Side-chain replacements in a minibinder against a bacterial restriction endonuclease

The target is a bacterial restriction endonuclease, or possibly one domain of it. Its site is formed mostly by loops, including both ends of the chain. The binder has 66 residues and presents two helices to this surface. All complexes described here are computer models, and every binding outcome is a prediction drawn from them rather than a measurement.

Target sequence: MQLLNLKPNHKSVTAYYQSLGKFDQINIFNESAVKVAFQNLLETCGRQFDWSLVLEWTIKRPKLKPLRVDGAVVDAFKLTHGFWEAKDEHDDLGKEVRAKLELGYPKDNILFQSPKRAILYQNGRLVLDEDITKPENLVGTLKHFFEYLPRSICS

Starting binder sequence: DDDIFDDDDYDELYALLRYLRRYIEALEEFGGSEDGRRLLRFYRRMYRYLYRIYREARRRRRRRRQ

This is the structural model for those sequences.
């Protein structure tokens, strides 16, 4: 099983927090700024798996309107391994997540993220709801997201 | 063994992964039954295993061609 090689003091993690601190200093804390910083972190982590982050991904649904997410992690054969949806600091992430799930957003491996909080759904279940201002929690969330492998129902 | 994983083995693995990707996508779209979800989980695990082998094989192939 491929593991994400990432520690709380890794340069990509510290660069992420430095970017957020810089945005805060110049009072630019909106969804776009949050997306750029986190996008860079996701791309760095994805390279370990030979996966790319494809922005503004469309999720097709039979007989329903397509859904759009901020990004999808995609491999060399274009299979998706996870989805990412970002929100800015001013949004209630819990409320936004509930609304998106009620609209039919996937629950297989989807990471909802704001500057201070991450909510992760896998296999139809809430797996993590963490304060990601703490580097340990951010790393743990990313490990669950990238290392996700659906469990066999064979028991 | 590393010594017997040649360019033909690489091409076969590539073709298998392309086939499995399409099958997984079909199950994601049309396999809403309990049996379909079971197959999806099984093939996703197999795909992830084979993809790791493919990535390593591709890395070795690039080294030989440089």
């Amino acid at each position: 099983m491929q593991l994400l090689n990432l520690k709380p003091n890794h340069k990509s993690v510290t660069a992420y927090y430095q970017s957020l601190g810089k945005f805060d200093q110049i009072n630019i804390f909106n969804e776009s700024a949050v997306k750029v910083a986190f996008q860079n972190l996701l791309e760095t982590c994805g390279r370990q798996f030979d996966w790319s982050l494809v922005l503004e991904w469309t999720i097709k649904r039979p007989k329903l309107k397509p859904l759009r997410v901020d990004g999808a992690v995609v491999d060399a054969f274009k299979l998706t391994h996870g989805f990412w949806e970002a929100k800015d600091e001013h949004d209630d992430l819990g409320k936004e997540v509930r609304a998106k799930l009620e609209l039919g957003y996937p629950k297989d491996n989807i990471l909802f993220q704001s500057p201070k909080r991450a909510i992760l759904y896998q296999n139809g279940r809430l797996v993590l709801d963490e304060d990601i201002t703490k580097p340990e929690n951010l790393v743990g969330t990313l490990k669950h997201f990238f290392e996700y492998l659906p469990r066999s129902i064979c028991s | 063994d590393d010594d017997i994983f040649d360019d033909d083995d690489y091409d076969e693995l590539y073709a298998l992964l392309r086939y499995l990707r399409r099958y997984i996508e079909a199950l994601e779209e049309f396999g809403g039954s309990e049996d379909g979800r079971r197959l999806l989980r099984f093939y996703r695990r197999m795909y992830r295993y084979l993809y790791r082998i493919y990535r390593e094989a591709r890395r070795r192939r690039r080294r030989r061609r440089q």

Initially, binder helix 1 lies against target F77, K78 and L79 and reaches P62. Helix 2 meets target D50, W51, the stretch from D75 to H81, and the tail from Y148 to I153. Each mutant is made from, and compared with, the best design so far, termed the template.

Mutant 1. Y49H reduces predicted binding. At this helix 2 position, neither tyrosine nor histidine holds a steady contact with the target. Elsewhere, binder R38 leaves target I153 and binder Y51 stops packing against target D50. The effect is presumably indirect, and the contacts do not reveal its origin.

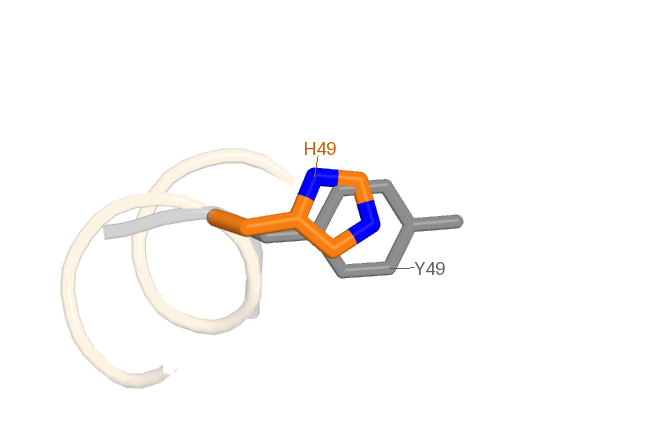
Binder replacement Y49H, with the old side chain gray and the new one orange; target residues, blue in these close-ups, are too distant to appear here. Dashes in these pictures mark polar contacts in a single prediction; the description keeps to bonds found in a majority of the models.

Mutant 2. L13A is inferior by the score. Neither side chain at this helix 1 position engages the target steadily. Binder R41 gains target R151, while binder R38 loses target I153. Leucine may help support the binder's own fold, although the interface contacts cannot establish this.

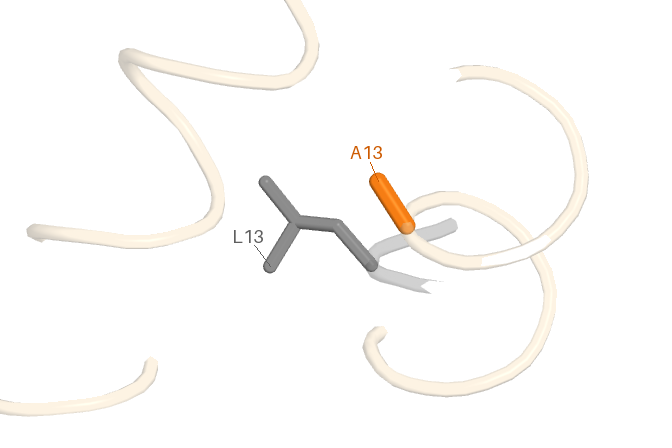
Binder replacement L13A, with no target residue near enough to draw.

Mutant 3. With E25Q, predicted binding is unchanged. Glutamate and glutamine alike only graze target K78 and L79 from helix 1, so the negative charge seems dispensable. Binder R44 exchanges its salt bridge with target D108 for packing on L79 and a hydrogen bond to the T80 backbone, and binder R41 gains target R151. The template is retained.

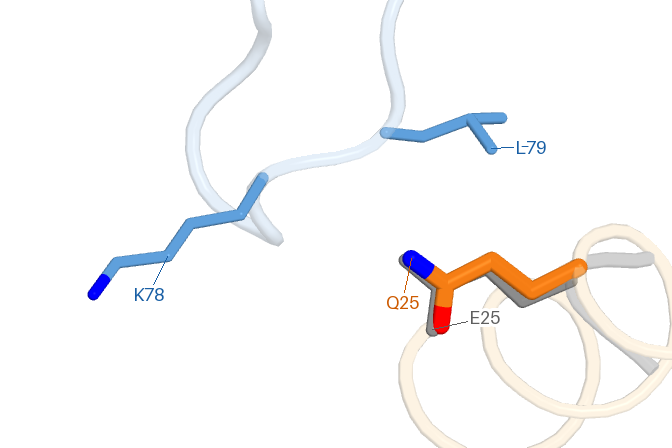
Binder replacement E25Q beside target K78 and L79.

Mutant 4. The pair R18Q and R21D is predicted to be severely damaging. In the template, both helix 1 arginines rest against target F77, and binder R21 also hydrogen-bonds to the F77 backbone and lies along K78 and L79. The mutant cannot be placed reliably on the target. Aspartate lacks arginine's reach and hydrogen-bond donors, a plausible cause, but the two replacements are not separated here.

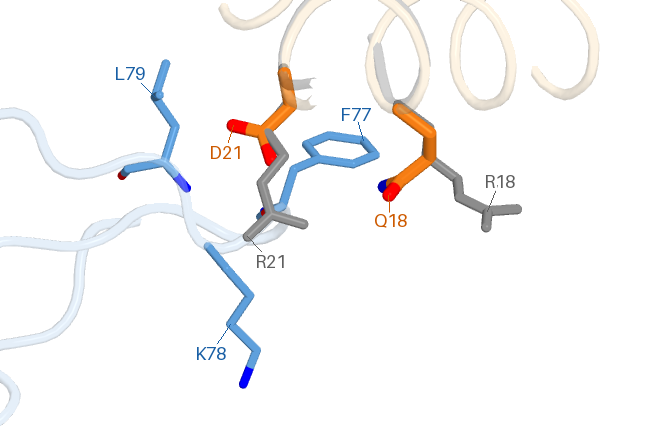
R21D and R18Q overlaid on the template's pose, near target F77, K78 and L79.

Mutant 5. Y47L with Y51H gives far weaker predicted binding. In helix 2 of the template, Y47 hydrogen-bonds to target D75 and packs against D75, L79 and H81. Binder Y51 hydrogen-bonds to target D50 and the backbones of D50 and A76, while contacting W51, D75 and F77. No dependable complex emerges for the mutant, and either replacement could be responsible.

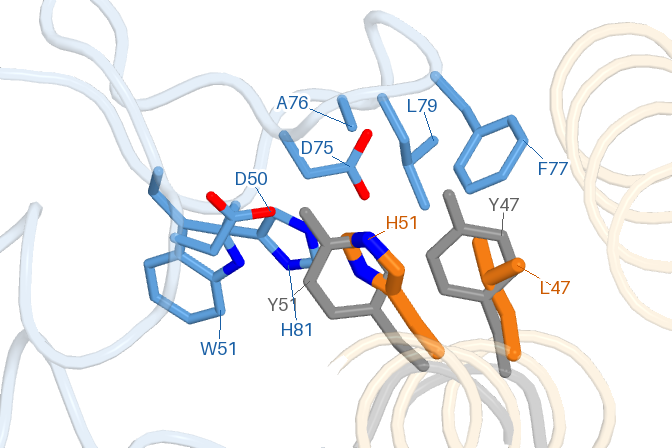
Y51H and Y47L overlaid on the template's pose, among target D50, W51, D75, A76, F77, L79 and H81.

Mutant 6. The design carrying Y14M and E25R, both in helix 1, is predicted to bind more weakly. Methionine preserves the tyrosine's contact with target F77, and arginine only brushes target L79, where glutamate also brushed K78. Binder R21 stops packing against target F77. Poorer coverage of that ring, or a positive charge near target K78, might contribute.

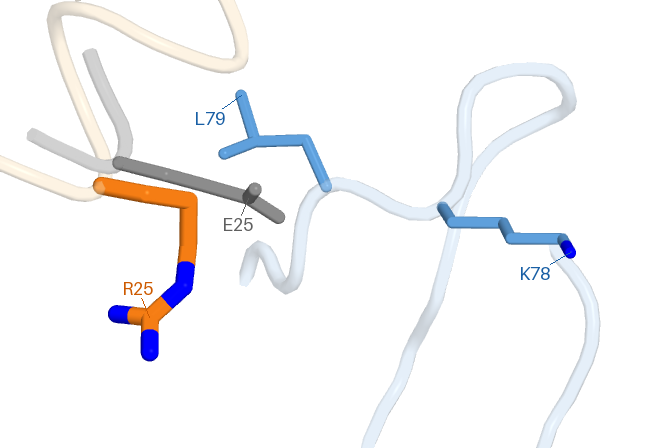
Binder replacement E25R beside target K78 and L79.

Mutant 7. Predicted binding is greatly reduced by R21Y together with R48H. Binder R21 had gripped the target F77 loop, while binder R48 in helix 2 had lain against target W51 and L149 and hydrogen-bonded to the Y148 backbone. The mutant's placement is uncertain. Rings may be poor substitutes for these long, flexible donors, but the loss cannot be apportioned.

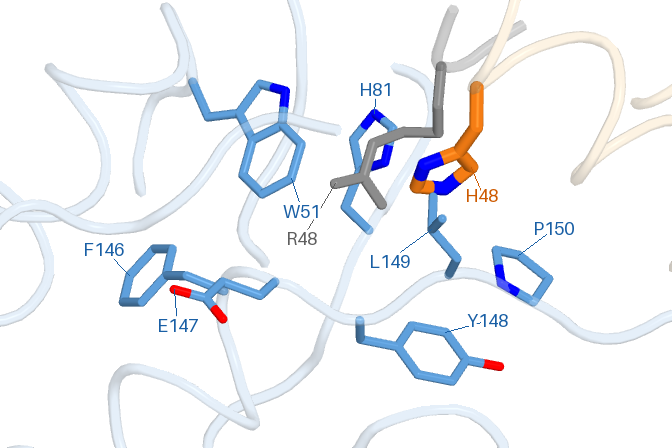
Binder replacement R48H near target W51, H81 and F146 to P150.

Mutant 8. R38Q and R52Y, both in helix 2, are predicted to be tolerated, without gain. Glutamine keeps the contact with target I153, and tyrosine packs against target M1 and Q2, which arginine scarcely reached. Binder R48 gains target M1, and binder R41 and R44 shift much as in mutant 3. However, binder Y51 loses its packing and one hydrogen bond with target D50, perhaps offsetting the gains. The template stays the same.

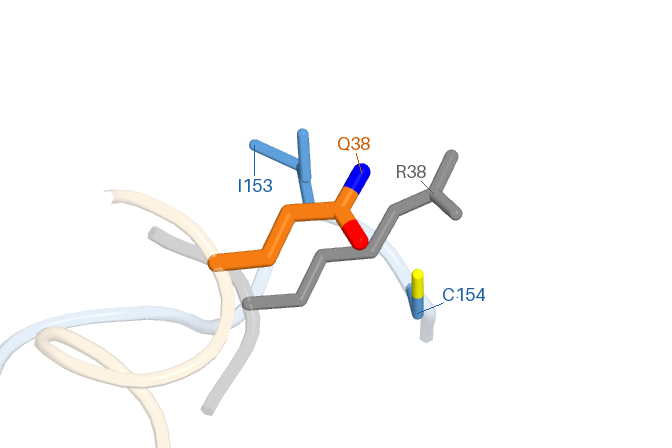
Binder replacement R38Q beside target I153 and C154.

Mutant 9. R21P is predicted to be highly damaging. The arginine's hydrogen bond and packing along target F77 to L79 give way to a complex that cannot be modelled with confidence. Proline has neither the length nor a donor group for that role, and may also distort helix 1.

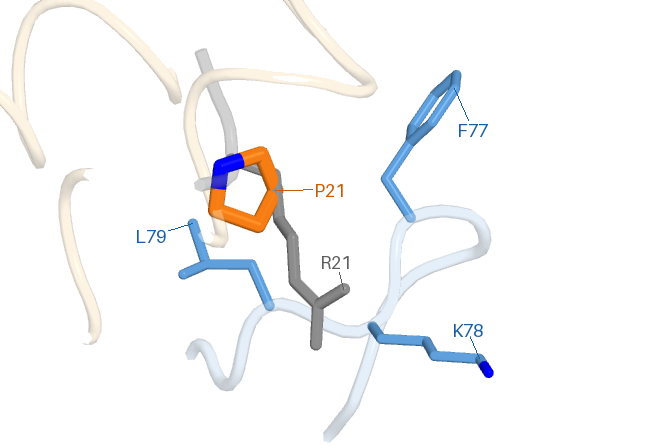
Binder replacement R21P beside target F77, K78 and L79.

Mutant 10. R52P improves predicted binding. The arginine only skims target M1 and Q2, and proline skims Q2 alone, while binder R55 loses its packing against target F49. These contacts do not explain the gain, which is unexpected for a residue that usually disrupts helices. R52P enters the template.

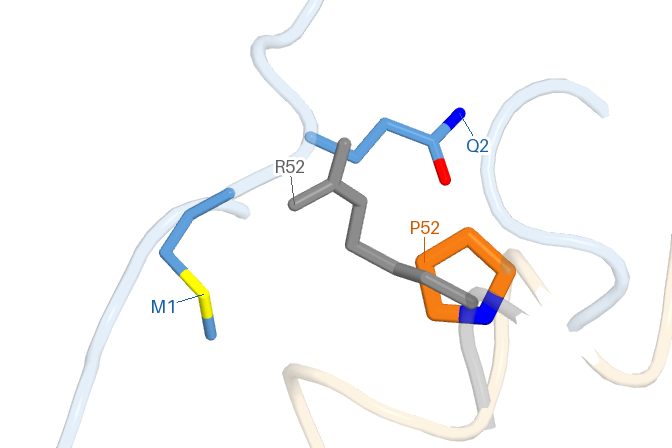
Binder replacement R52P near target M1 and Q2.

Mutant 11. Y47Q is far inferior by the score. The tyrosine had bonded to target D75 and covered L79 and H81, whereas the glutamine mutant has no well-defined position on the target. Glutamine can form hydrogen bonds, so polarity alone appears insufficient. The site probably needs a broad ring that also carries a hydroxyl out to target D75.

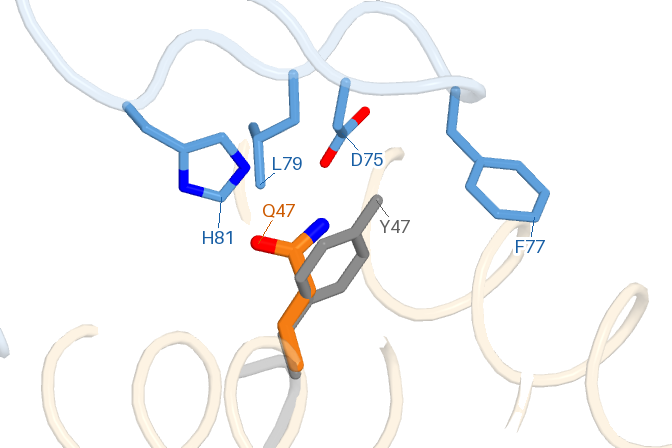
Y47Q overlaid on the template's pose, near target D75, F77, L79 and H81.

Mutant 12. With Y51H alone, predicted binding is much weaker. The tyrosine's network around target D50, W51 and D75 to F77 has no reliably modelled counterpart. Histidine is aromatic but shorter and more polar, and probably cannot span both target segments. This replacement could by itself account for the result of mutant 5.

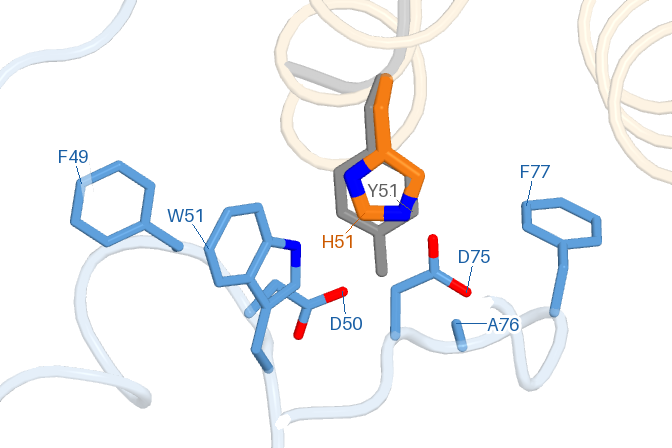
Y51H overlaid on the template's pose, among target F49 to W51 and D75 to F77.

Mutant 13. L17F sharply reduces predicted binding. Like leucine, phenylalanine packs against target F77 from helix 1, but binder Y51 loses its hydrogen bond to the target D50 backbone and its packing on W51 and A76. The larger ring may crowd the space around target F77 and unseat helix 2.

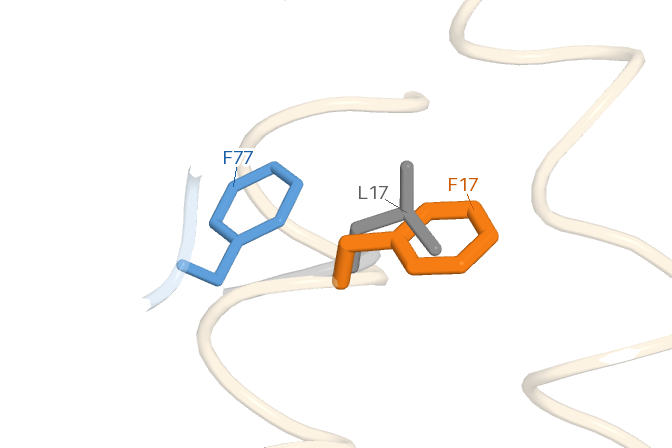
Binder replacement L17F against target F77.

Mutant 14. The single replacement R21Y is predicted to bind far more weakly. The template's arginine bonds to the target F77 backbone and lies against F77 and L79, whereas the mutant yields no trustworthy arrangement. Bulk and a hydroxyl apparently cannot replace a flexible chain tipped with hydrogen-bond donors. Mutant 7 therefore says little about R48H itself.

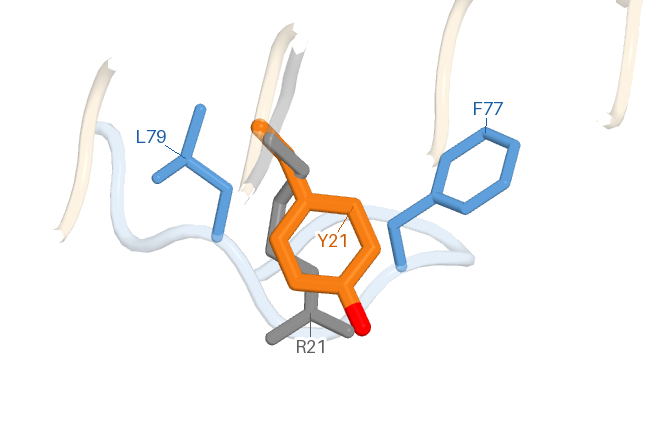
Binder replacement R21Y beside target F77 and L79.

Mutant 15. Combining R21V and R55D is predicted to be very damaging. Valine cannot reproduce the reach of binder R21 to the target F77 backbone. In this template, binder R55 in helix 2 bonds to the backbones of target R47 and Q48 and packs on D50, which an aspartate might repel. The mutant's placement is unresolved, and the other position 21 results suggest that R21V could suffice.

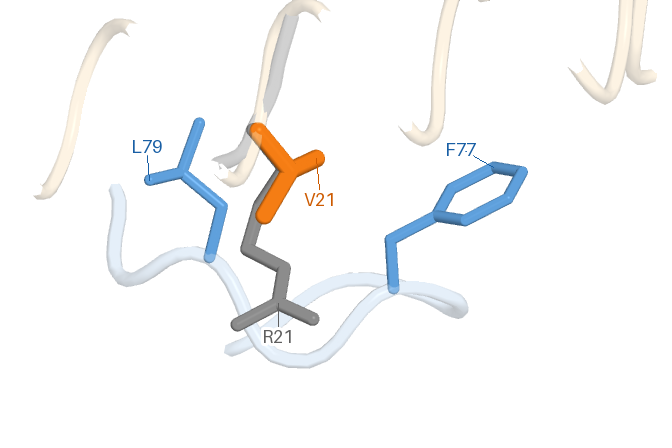
R21V overlaid on the template's pose, near target F77 and L79.

Mutant 16. Y47I with R55Y leaves predicted binding much reduced. Isoleucine offers neither the ring nor the hydroxyl that binder Y47 presents to target D75, L79 and H81, and binder R55 had bonded to the target backbone near D50. No convincing complex is obtained. The result agrees with a need for tyrosine at position 47, but does not isolate either replacement.

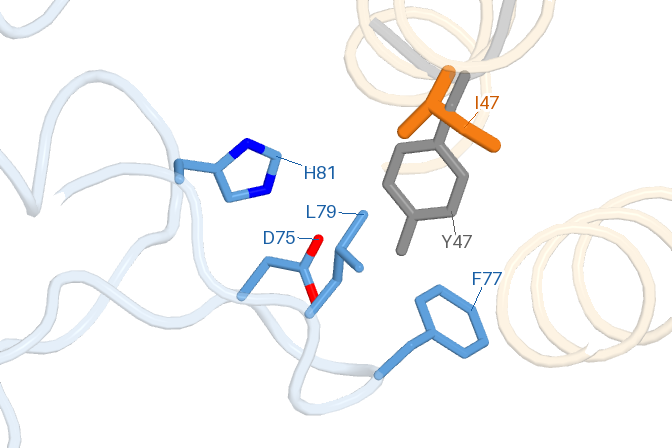
Y47I overlaid on the template's pose, near target D75, F77, L79 and H81.

Mutant 17. E29Y and G36M together give stronger predicted binding. In this template, E29 of helix 1 hardly reaches target P62, whereas tyrosine packs against K60, R61 and P62. An aromatic face suits proline and the aliphatic stems of basic residues. Position 36 has no steady target contact before or after, though methionine may stabilize helix 2 relative to glycine. Binder R45 gains target S152, and binder Y51 loses target W51. The credit cannot be divided, and both replacements join the template.

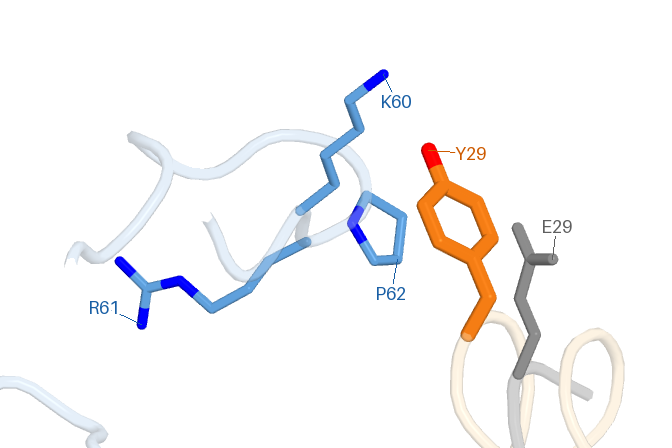
Binder replacement E29Y against target K60, R61 and P62.

Mutant 18. L17Q with R45I leaves predicted binding essentially unchanged. Glutamine, closer to leucine in size than phenylalanine is, still contacts target F77. In helix 2, isoleucine packs on target L149, replacing the arginine's contact with S152 and hydrogen bond to the P150 backbone. Binder R37 gains a salt bridge to target D108 and a hydrogen bond to N123, and binder L40 reaches target P150. Conversely, binder R18 and R21 stop packing on target F77, and binder Y29 loses target K60. Gains and losses may cancel, and the pair is not adopted.

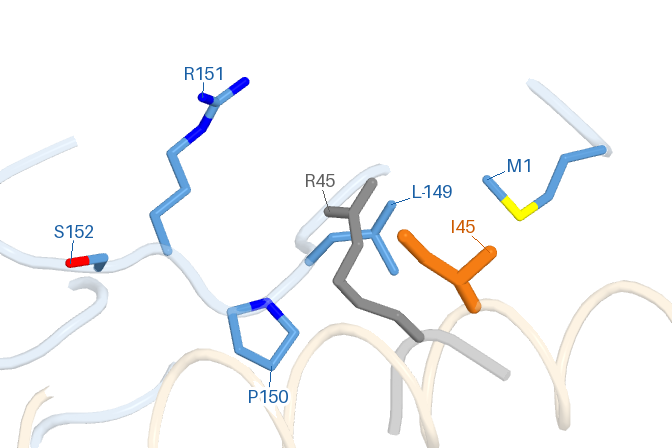
Binder replacement R45I near target M1 and L149 to S152.

Mutant 19. R45I combined with R55V is predicted to be advantageous. Isoleucine gives up the arginine's hold on target P150 and S152, and now only grazes P150. Valine keeps the packing against target D50 without the backbone hydrogen bonds to target R47 and Q48. Binder R44 trades its salt bridge with target D108 for contact with L79 and the T80 backbone, but that also occurs in mutant 3 without benefit. The contacts leave the gain unexplained, and neither replacement is tested alone. Both are kept.

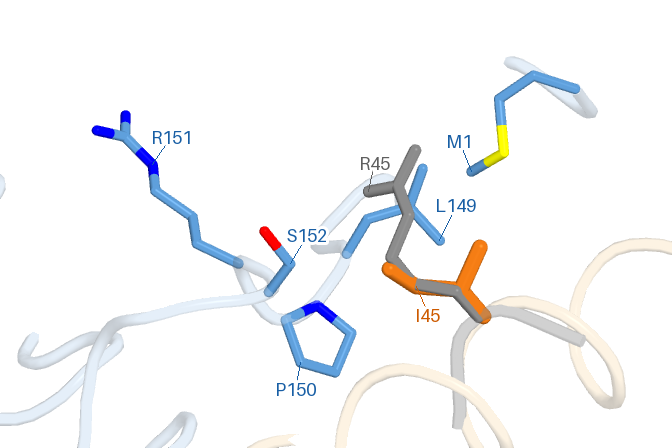
Binder replacement R45I beside target M1 and the L149 to S152 segment.

The best design overall carries E29Y, G36M, R45I, R52P and R55V. It is far superior to the starting binder by the score, and its interface is modelled with confidence.

Final binder sequence: DDDIFDDDDYDELYALLRYLRRYIEALEYFGGSEDMRRLLRFYRIMYRYLYPIYVEARRRRRRRRQ

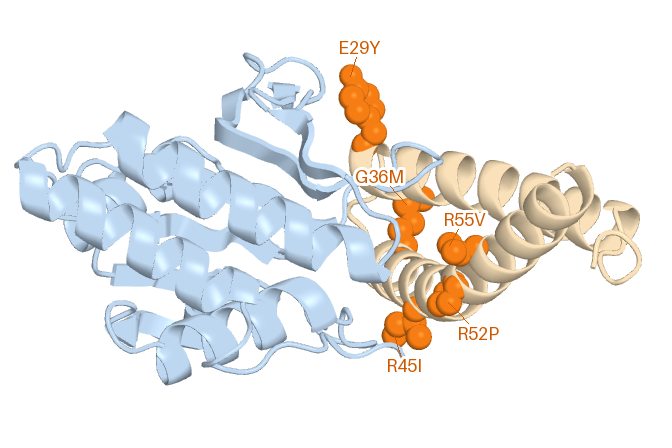
The final complex, with the target pale blue, the binder pale orange and side chains that differ from the start as orange spheres.

The predictions favor a binder built around the target's D75 to H81 stretch and neighboring D50. Three binder positions stand out: arginine at 21 to reach the target F77 backbone, tyrosine at 47 to bond with target D75 and cover L79 and H81, and tyrosine at 51 to bridge target D50 and A76. Every mutant altering any of these is predicted to bind far more weakly. Binder Y14, L17, R18 and Y54 complete the enclosure of target F77, with a medium-sized side chain preferred at 17. Binder R41, R44 and R48 hold the target's tail, and binder R58 pairs with target D50, although their individual importance is untested.

The predicted gains lie at the margins: tyrosine at binder position 29 against target R61 and P62, paired with methionine at 36; proline at 52; and branched nonpolar residues at 45 and 55 together. The models argue against replacing the three central residues, against phenylalanine at 17, and against assuming that positions without steady target contact, such as binder L13 and Y49 in the starting design, can be changed freely.